# Substitutions in an antibody Fv against SdhE

The target is FAD assembly factor SdhE from a Gammaproteobacteria bacterium.

Target sequence: MERRLRWQCRRGLLELDLLLLRFVDEQYFTLDADNQQVFQALLKLPDQTLLSWVQGQEIPADEFKNIIINITQ

Starting Fv, numbered sequentially along each chain: VH: QVQLVQSGGEVKKPGASVKVSCKASGYTITQYQTSWVRQAPGQGLEWMGWIFPKIRWTKYAQKVQGRVSMTIDTHTSTANMELRSLRSDDTAVYYCAKGDGGVGEISPFEQLDVWGQGTTVTVSS VL: DVVMTQSPLSLPVTLGQPASISCRSSQSLDDSRGYNYLSWFQQRPGQSPRRLIYKVSNRASGVPDRFSGSGSGTDFTLKISRVEAEDVGVYYCMQYDDIIYTFGGGTKVEIK

Computed backbone of the complex, before any changes:
């Protein structure tokens, strides 16, 4: 369960992987079900999209803005 | 040229605290993970935790959670581990070790490639 | 936590003969991309540990080619093709999958 979630965070991009894994370690399990589903949907997006958002090169889609902020803090 | 040099051995009483220092040279300490590993007399290696300074992420082994603090002093290029509320079973040699893999690496965490010389901490009444 | 079990606990060997050390994990160390997160360390008497092998089979810099690693999933092996006197010490496997690290209990290699 938690291990399967961490496997989904391992994209092979060190800085992205670290940020996603830290979020799972520190925040994910404190979220309500709706926000957990937002994170799970985020993990289905392409690596290039996620990288561009966490690096601040593109503005995240509205439904992901808050979770990206929490991932990068 | 990469080197980790640790502070000298210490003798402490139960209930005290100890701070072990680990000075890094030959690399930028904030770009890599630093791990702490201890070894009780005649025993195996026990991971205590690590710190990733760049993303401000620190993880401690459950056994020492609540009693340990790991920090980085960037000005002196030094990793510090403080263990509080010492008990006799904290008697051990304490090692720091450098993670492999920094900014721009595509490899997963390649860990513990360079080790300090060890710091003996003895806890006795 | 992933538990790492090494065998044997003690391994007396004759100089020039091969040695084999087993490490078993309580969970698979394979990731979705085929990487295995297992390293081997050597600790000679009175010294700090030294990394020998990372990602199962990759020798660290300066490690002689008589050391080799193999395995996948839950079963891993360190082999020394011909034991030399300097190989005396304790050998540890370590998993570094995900967030926490776990060492095996160690295998003491001795010359008999």

All structures and binding changes here are a computational model's predictions, not experimental observations.

## Heavy I55→T / light D98→R / light I99→L

What happens when one substitution in CDR-H2 joins two in CDR-L3?

Result: The mutant is predicted to bind far worse than the parent sequence, meaning the best design so far. In the parent, heavy I55 rests on target L18 and makes a backbone hydrogen bond to target R22. Light D98 forms a salt bridge with target R6, and light I99 lies against target R6 and D25. The mutant cannot be placed reliably, and no single substitution can be blamed. All three are dropped.

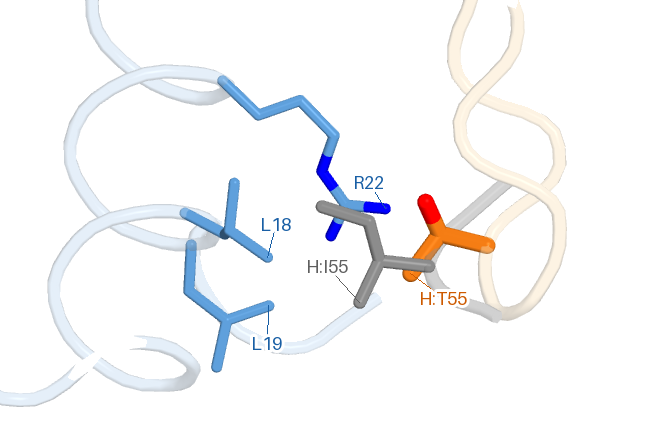
Heavy I55→T overlaid on the parent pose near target L18, L19 and R22, with the old side chain gray, the new one orange and target residues blue. Throughout, dashed lines are the polar contacts of just the one model drawn; the text follows the consensus of the predictions, so the two can differ.

## Light D31→E

Does it matter if this CDR-L1 acid grows by one carbon?

Result: The mutant ranks about the same, so the parent sequence stays. Light D31 packs against target W7, whereas glutamate only grazes it, suggesting that this packing contributes little.

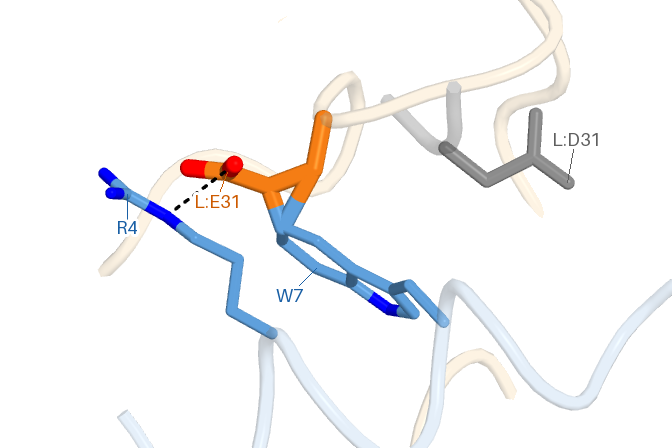
Light D31→E near target R4 and W7, with the parent overlaid on the new pose.

## Heavy I106→Q

What does a polar amide do in place of a branched hydrocarbon in CDR-H3?

Result: The predicted effect is neutral, and the substitution is not kept. Heavy I106 just reaches target G12, while glutamine settles against it. Closer contact alone need not improve a design.

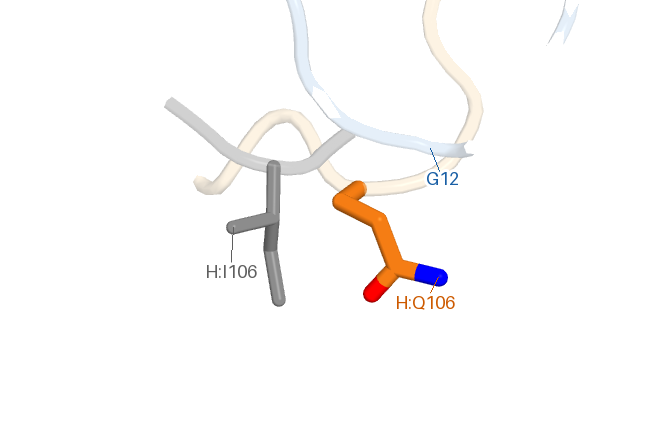
Heavy I106→Q beside target G12.

## Light Y37→Q

How does the same amide fare in place of an aromatic ring in CDR-L1?

Result: It comes out level in the prediction, and tyrosine stays. Light Y37 only brushes target R10, and glutamine makes no lasting contact. In this pose there seems to be little to lose.

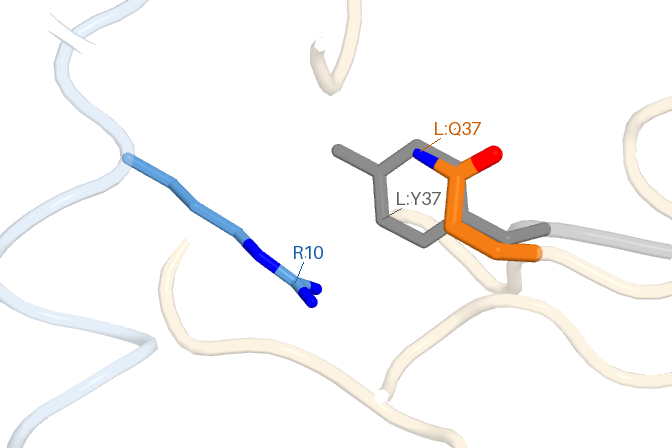
Light Y37→Q beside target R10.

## Light D30→L

Suppose a CDR-L1 acid becomes hydrophobic: does the prediction move?

Result: Predicted binding is essentially unchanged, and the parent sequence stands. Aspartate and leucine both merely skim target W7, which may be why their different chemistry matters so little.

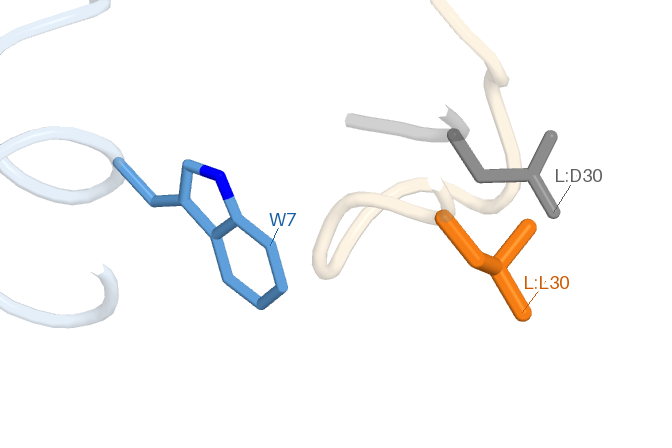
Light D30→L beside target W7.

## Heavy W57→D / heavy K59→F / light S32→V

What if CDR-H2 trades a ring for an acid and a base for a ring, while CDR-L1 gains a valine?

Result: This mutant is expected to be a far weaker binder and is discarded. Heavy W57 spreads across target L18, L21, R22 and D25, hydrogen bonding to the last. Heavy K59 packs against target D25 and forms a salt bridge with it, while light S32 hardly meets target W7. The mutant has no trustworthy pose. The heavy positions have more to lose, but the three effects cannot be separated here.

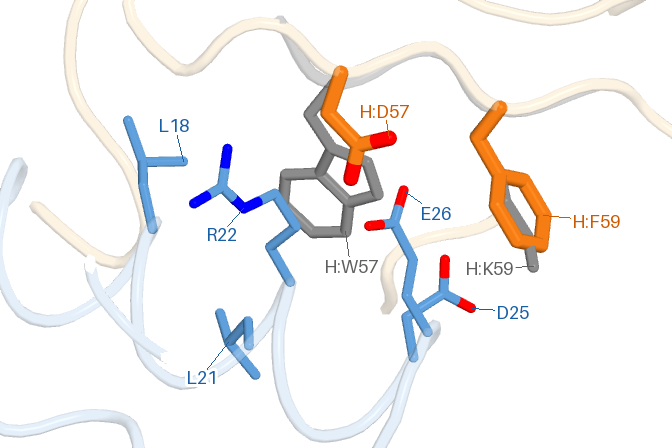
Heavy W57→D / heavy K59→F overlaid on the parent pose, with target L18, L21, R22, D25 and E26.

## Heavy W57→D

What does this CDR-H2 aspartate do on its own?

Result: The predicted effect is negative, though less severe than for the triple, and tryptophan stays. Again the Fv cannot be positioned with confidence. A short acid probably cannot cover target L18 and L21 as the broad ring does, and it may be repelled by target D25.

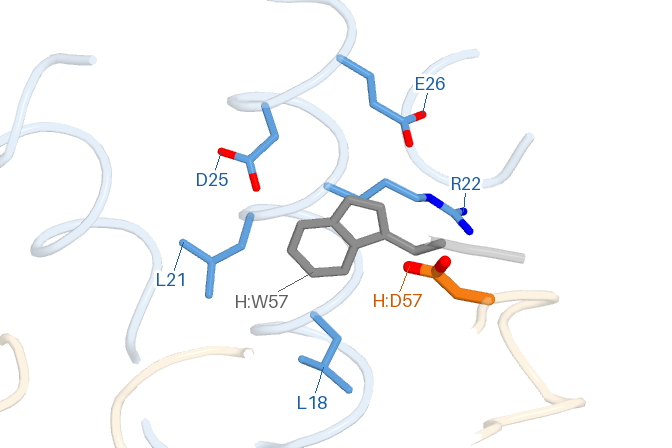
Heavy W57→D with target L18, L21, R22, D25 and E26.

## Heavy Q33→L

What follows when a CDR-H1 glutamine gives way to leucine?

Result: The mutant is predicted to bind better and becomes the parent sequence. Heavy Q33 has no stable contact, and leucine only grazes target L18, but the pose shifts. Heavy W50 now packs against target L18. Meanwhile heavy W57 loses its hydrogen bond to target D25, heavy K59 its packing there, and light D31 its packing on target W7. The gain plausibly comes from a better hydrophobic fit around target L18.

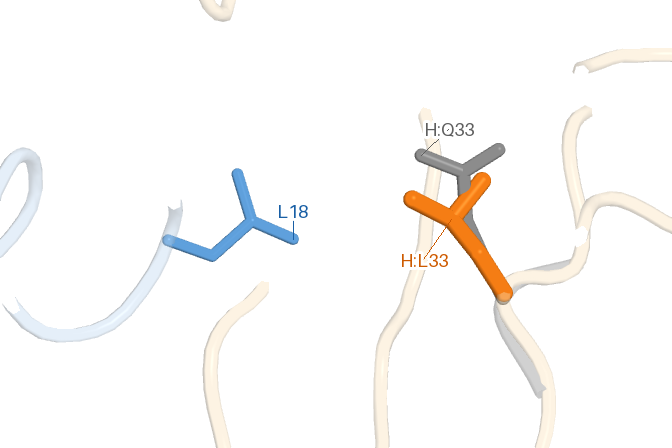
Heavy Q33→L near target L18, with the previous parent overlaid on the new pose.

## Heavy G101→R

How does CDR-H3 respond to arginine in place of glycine?

Result: The mutant ranks lower and is set aside. Heavy G101 lightly touches target L14, while arginine finds no steady partner, although light D97 gains a salt bridge with target R3. The contacts do not explain the decline; the loop may need glycine's small size or flexibility.

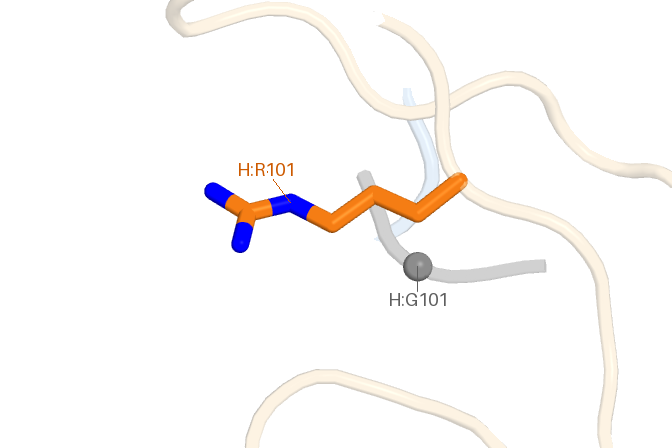
Heavy G101→R, with the parent overlaid on the new pose and no target residue near enough to draw.

## Heavy K54→E

What does reversing this CDR-H2 charge do?

Result: The mutant comes out behind in the prediction, so lysine stays. Heavy K54 lies against target E15 and forms a salt bridge with it. Glutamate instead puts two negative charges close together, a likely penalty that renewed packing of light D31 on target W7 does not offset.

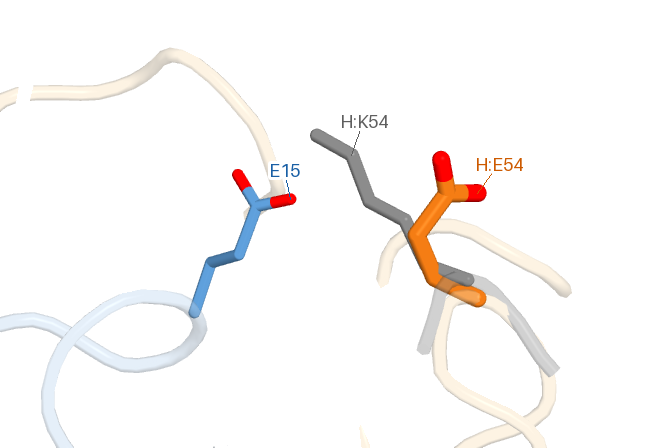
Heavy K54→E beside target E15.

## Light D98→G

What if this CDR-L3 side chain is removed altogether?

Result: A weaker binder is expected, and the parent sequence is retained. The salt bridge from light D98 to target R6 disappears, leaving glycine with faint contacts to target R10, L18 and L21. Heavy F109 also stops packing on target R10. Either loss could contribute.

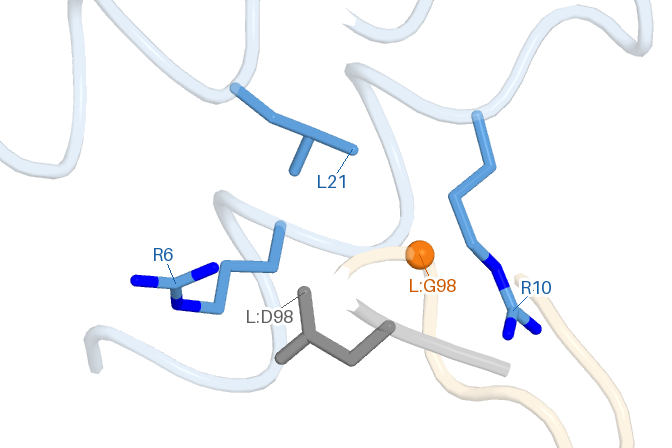
Light D98→G with target R6, R10 and L21.

## Heavy F52→Q / heavy S107→I / light D98→N

How do amides in CDR-H2 and CDR-L3 combine with an isoleucine in CDR-H3?

Result: The predicted effect is strongly negative, and none is kept. In the parent, heavy F52 covers target L14 and L18, heavy S107 brushes target G12 and L13, and light D98 pairs with target R6. No dependable pose emerges for the mutant. Removing both an aromatic surface and a charge pair may be too much, but the individual costs are unresolved.

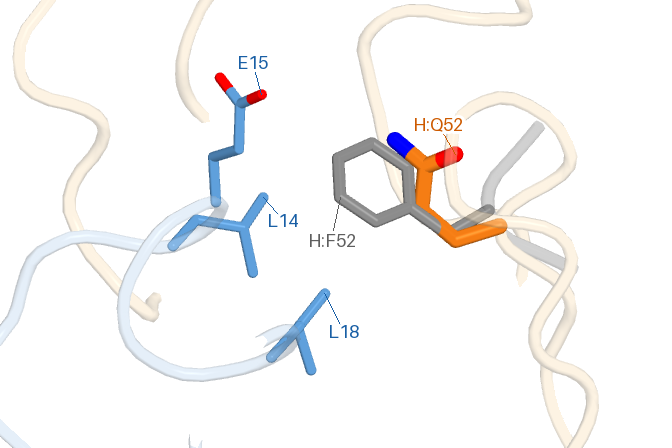
Heavy F52→Q with target L14, E15 and L18.

## Heavy G104→A / light S32→N / light R33→L

What comes of adding a methyl group in CDR-H3 while changing two neighbours in CDR-L1?

Result: The mutant is predicted to bind worse and is dropped. Heavy A104 loses glycine's marginal contact with target Q55. Light N32 packs against target W7, where serine only skims target W7, Q8 and R10. Light L33 rests on target R11 but lacks arginine's hydrogen bond to that residue's backbone. The bridge from light D98 to target R6 also breaks, a possible cause that cannot be traced to one substitution.

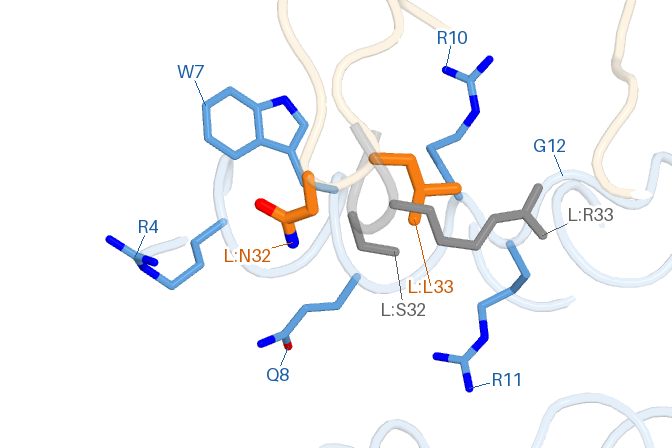
Light S32→N / light R33→L with target R4, W7, Q8, R10, R11 and G12.

## Light D98→N

What happens if this CDR-L3 residue keeps its shape but not its charge?

Result: The mutant ranks lower, so aspartate remains. Asparagine loses the salt bridge to target R6 and scarcely reaches target R10. Since glycine also falls behind, the negative charge appears to be what counts.

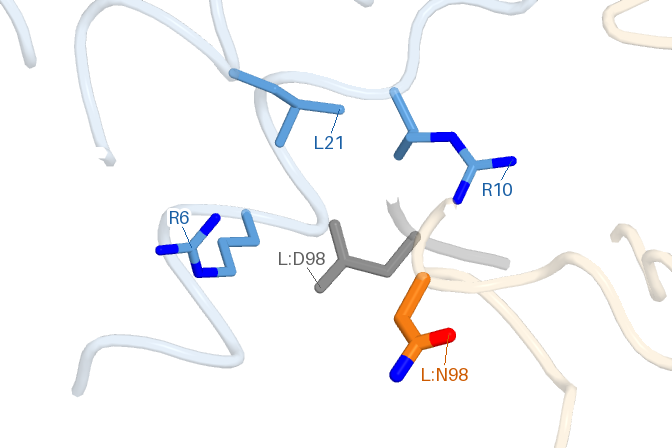
Light D98→N with target R6, R10 and L21.

## Light S32→R

How does a long, basic side chain fare in place of this CDR-L1 serine?

Result: The mutant comes out ahead in the prediction and becomes the parent sequence. Light S32 has only glancing contacts with target W7, Q8 and R10. Arginine sits near target R4, a meeting of like charges that would normally be unfavorable, so the contacts do not account for the gain.

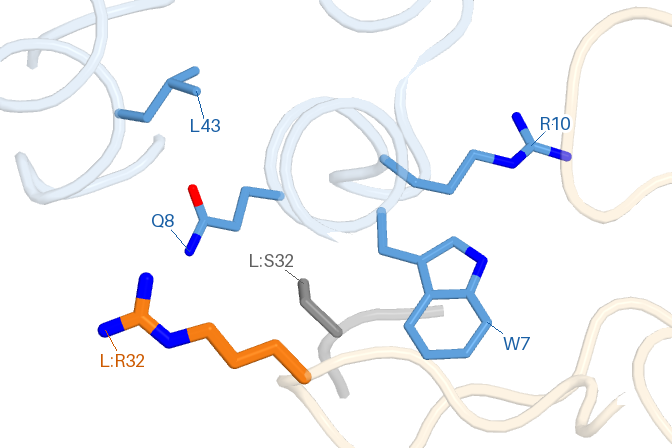
Light S32→R with target W7, Q8, R10 and L43.

## Light Y37→L

On the current parent sequence, what does leucine do in place of this CDR-L1 tyrosine?

Result: The predicted effect is negative, and tyrosine is kept. Light Y37 now packs against target R10, a contact leucine cannot hold. Heavy F109 loses its packing on target R10 and its backbone hydrogen bond with target G12, and heavy F52 leaves target L14. New contacts do not compensate: heavy K54 packs on target E15, while light R32 packs on target R10 and light D97 forms a salt bridge with it. Glutamine's earlier neutrality suggests that the ring matters only once the pose engages it.

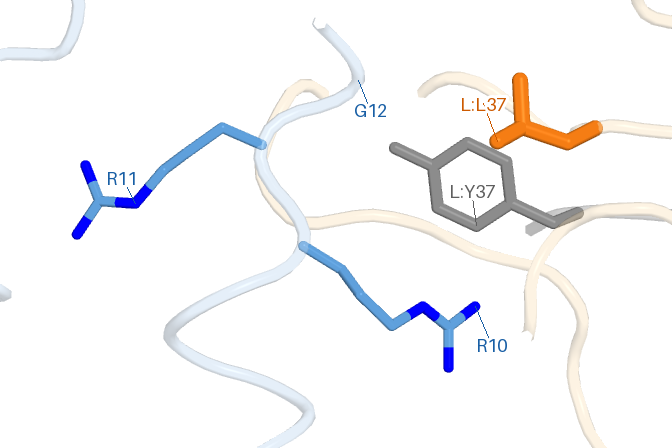
Light Y37→L with target R10, R11 and G12.

## Heavy I106→D / heavy E110→R / light R33→E

What happens when CDR-H3 gains an aspartate, alongside opposite charge reversals in CDR-H3 and CDR-L1?

Result: The mutant is expected to be a stronger binder, and all three substitutions are kept. Where heavy I106 only brushes target L13, Q48 and L51, aspartate makes a backbone-to-backbone hydrogen bond with target G12. Heavy position 110 has no steady contact before or after. Light E33 gives up arginine's packing on target R11 and its salt bridge with target D47.

Elsewhere, heavy G102 and S107 gain hydrogen bonds to the backbone of target E15 and L14, respectively, and heavy K54 packs on target E15. Heavy K59 loses its bridge to target D25, and heavy F109 its packing on target R10 and bond to target G12. The new backbone bonds may outweigh these losses, though no one substitution can take the credit.

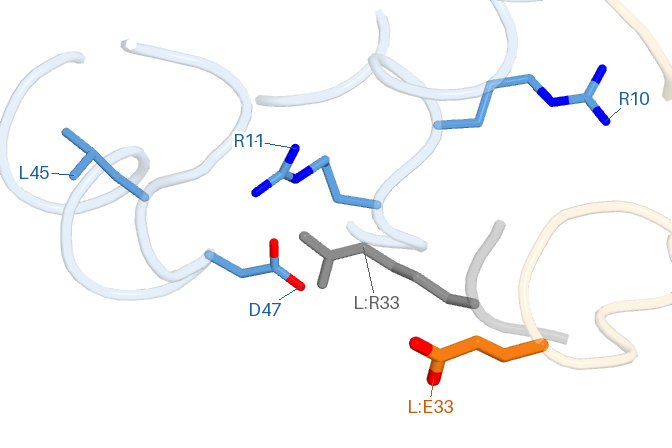
Light R33→E with target R10, R11, L45 and D47.

## Heavy Q33→L / heavy I106→D / heavy E110→R / light S32→R / light R33→E

These substitutions together give the best design, which has a confidently modelled interface and is predicted to bind far better than the start.

Final sequence: VH: QVQLVQSGGEVKKPGASVKVSCKASGYTITQYLTSWVRQAPGQGLEWMGWIFPKIRWTKYAQKVQGRVSMTIDTHTSTANMELRSLRSDDTAVYYCAKGDGGVGEDSPFRQLDVWGQGTTVTVSS VL: DVVMTQSPLSLPVTLGQPASISCRSSQSLDDREGYNYLSWFQQRPGQSPRRLIYKVSNRASGVPDRFSGSGSGTDFTLKISRVEAEDVGVYYCMQYDDIIYTFGGGTKVEIK

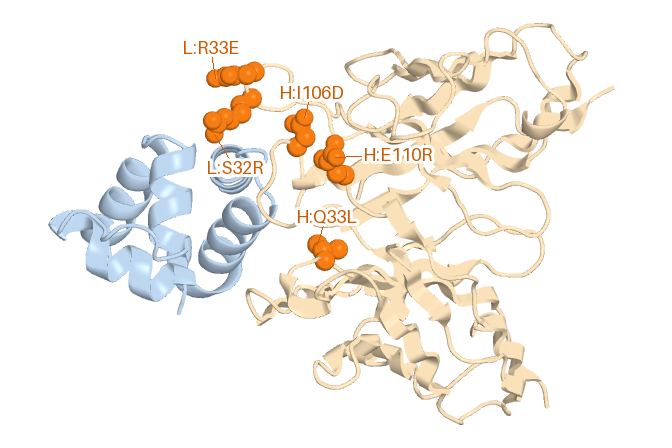
The final complex, with the target pale blue, the binder pale orange and side chains that differ from the start as orange spheres.

What, then, does SdhE want from a binder? The predictions favor aromatic and aliphatic cover for its helical leucines. Heavy W50, F52, I55 and W57 and light I99 all meet target L18. Heavy L33 covers target L14, heavy I55 reaches target L19, and heavy W57 and light I99 share target L21.

Around that patch, they favor a base at heavy 54 facing target E15 and an acid at light 98 facing target R6. They also favor a CDR-H3 that follows target G12 to E15, with hydrogen bonds from heavy G102, D106 and S107 and packing from heavy V103 and P108. Arginine is preferred at light 32, where it ends up against target W7.

The predictions argue against acids at heavy 54 or 57, arginine at heavy 101, a neutral residue at light 98, and losing the light Y37 ring once it engages target R10. The substitutions tried at light 30 and 31 make little difference.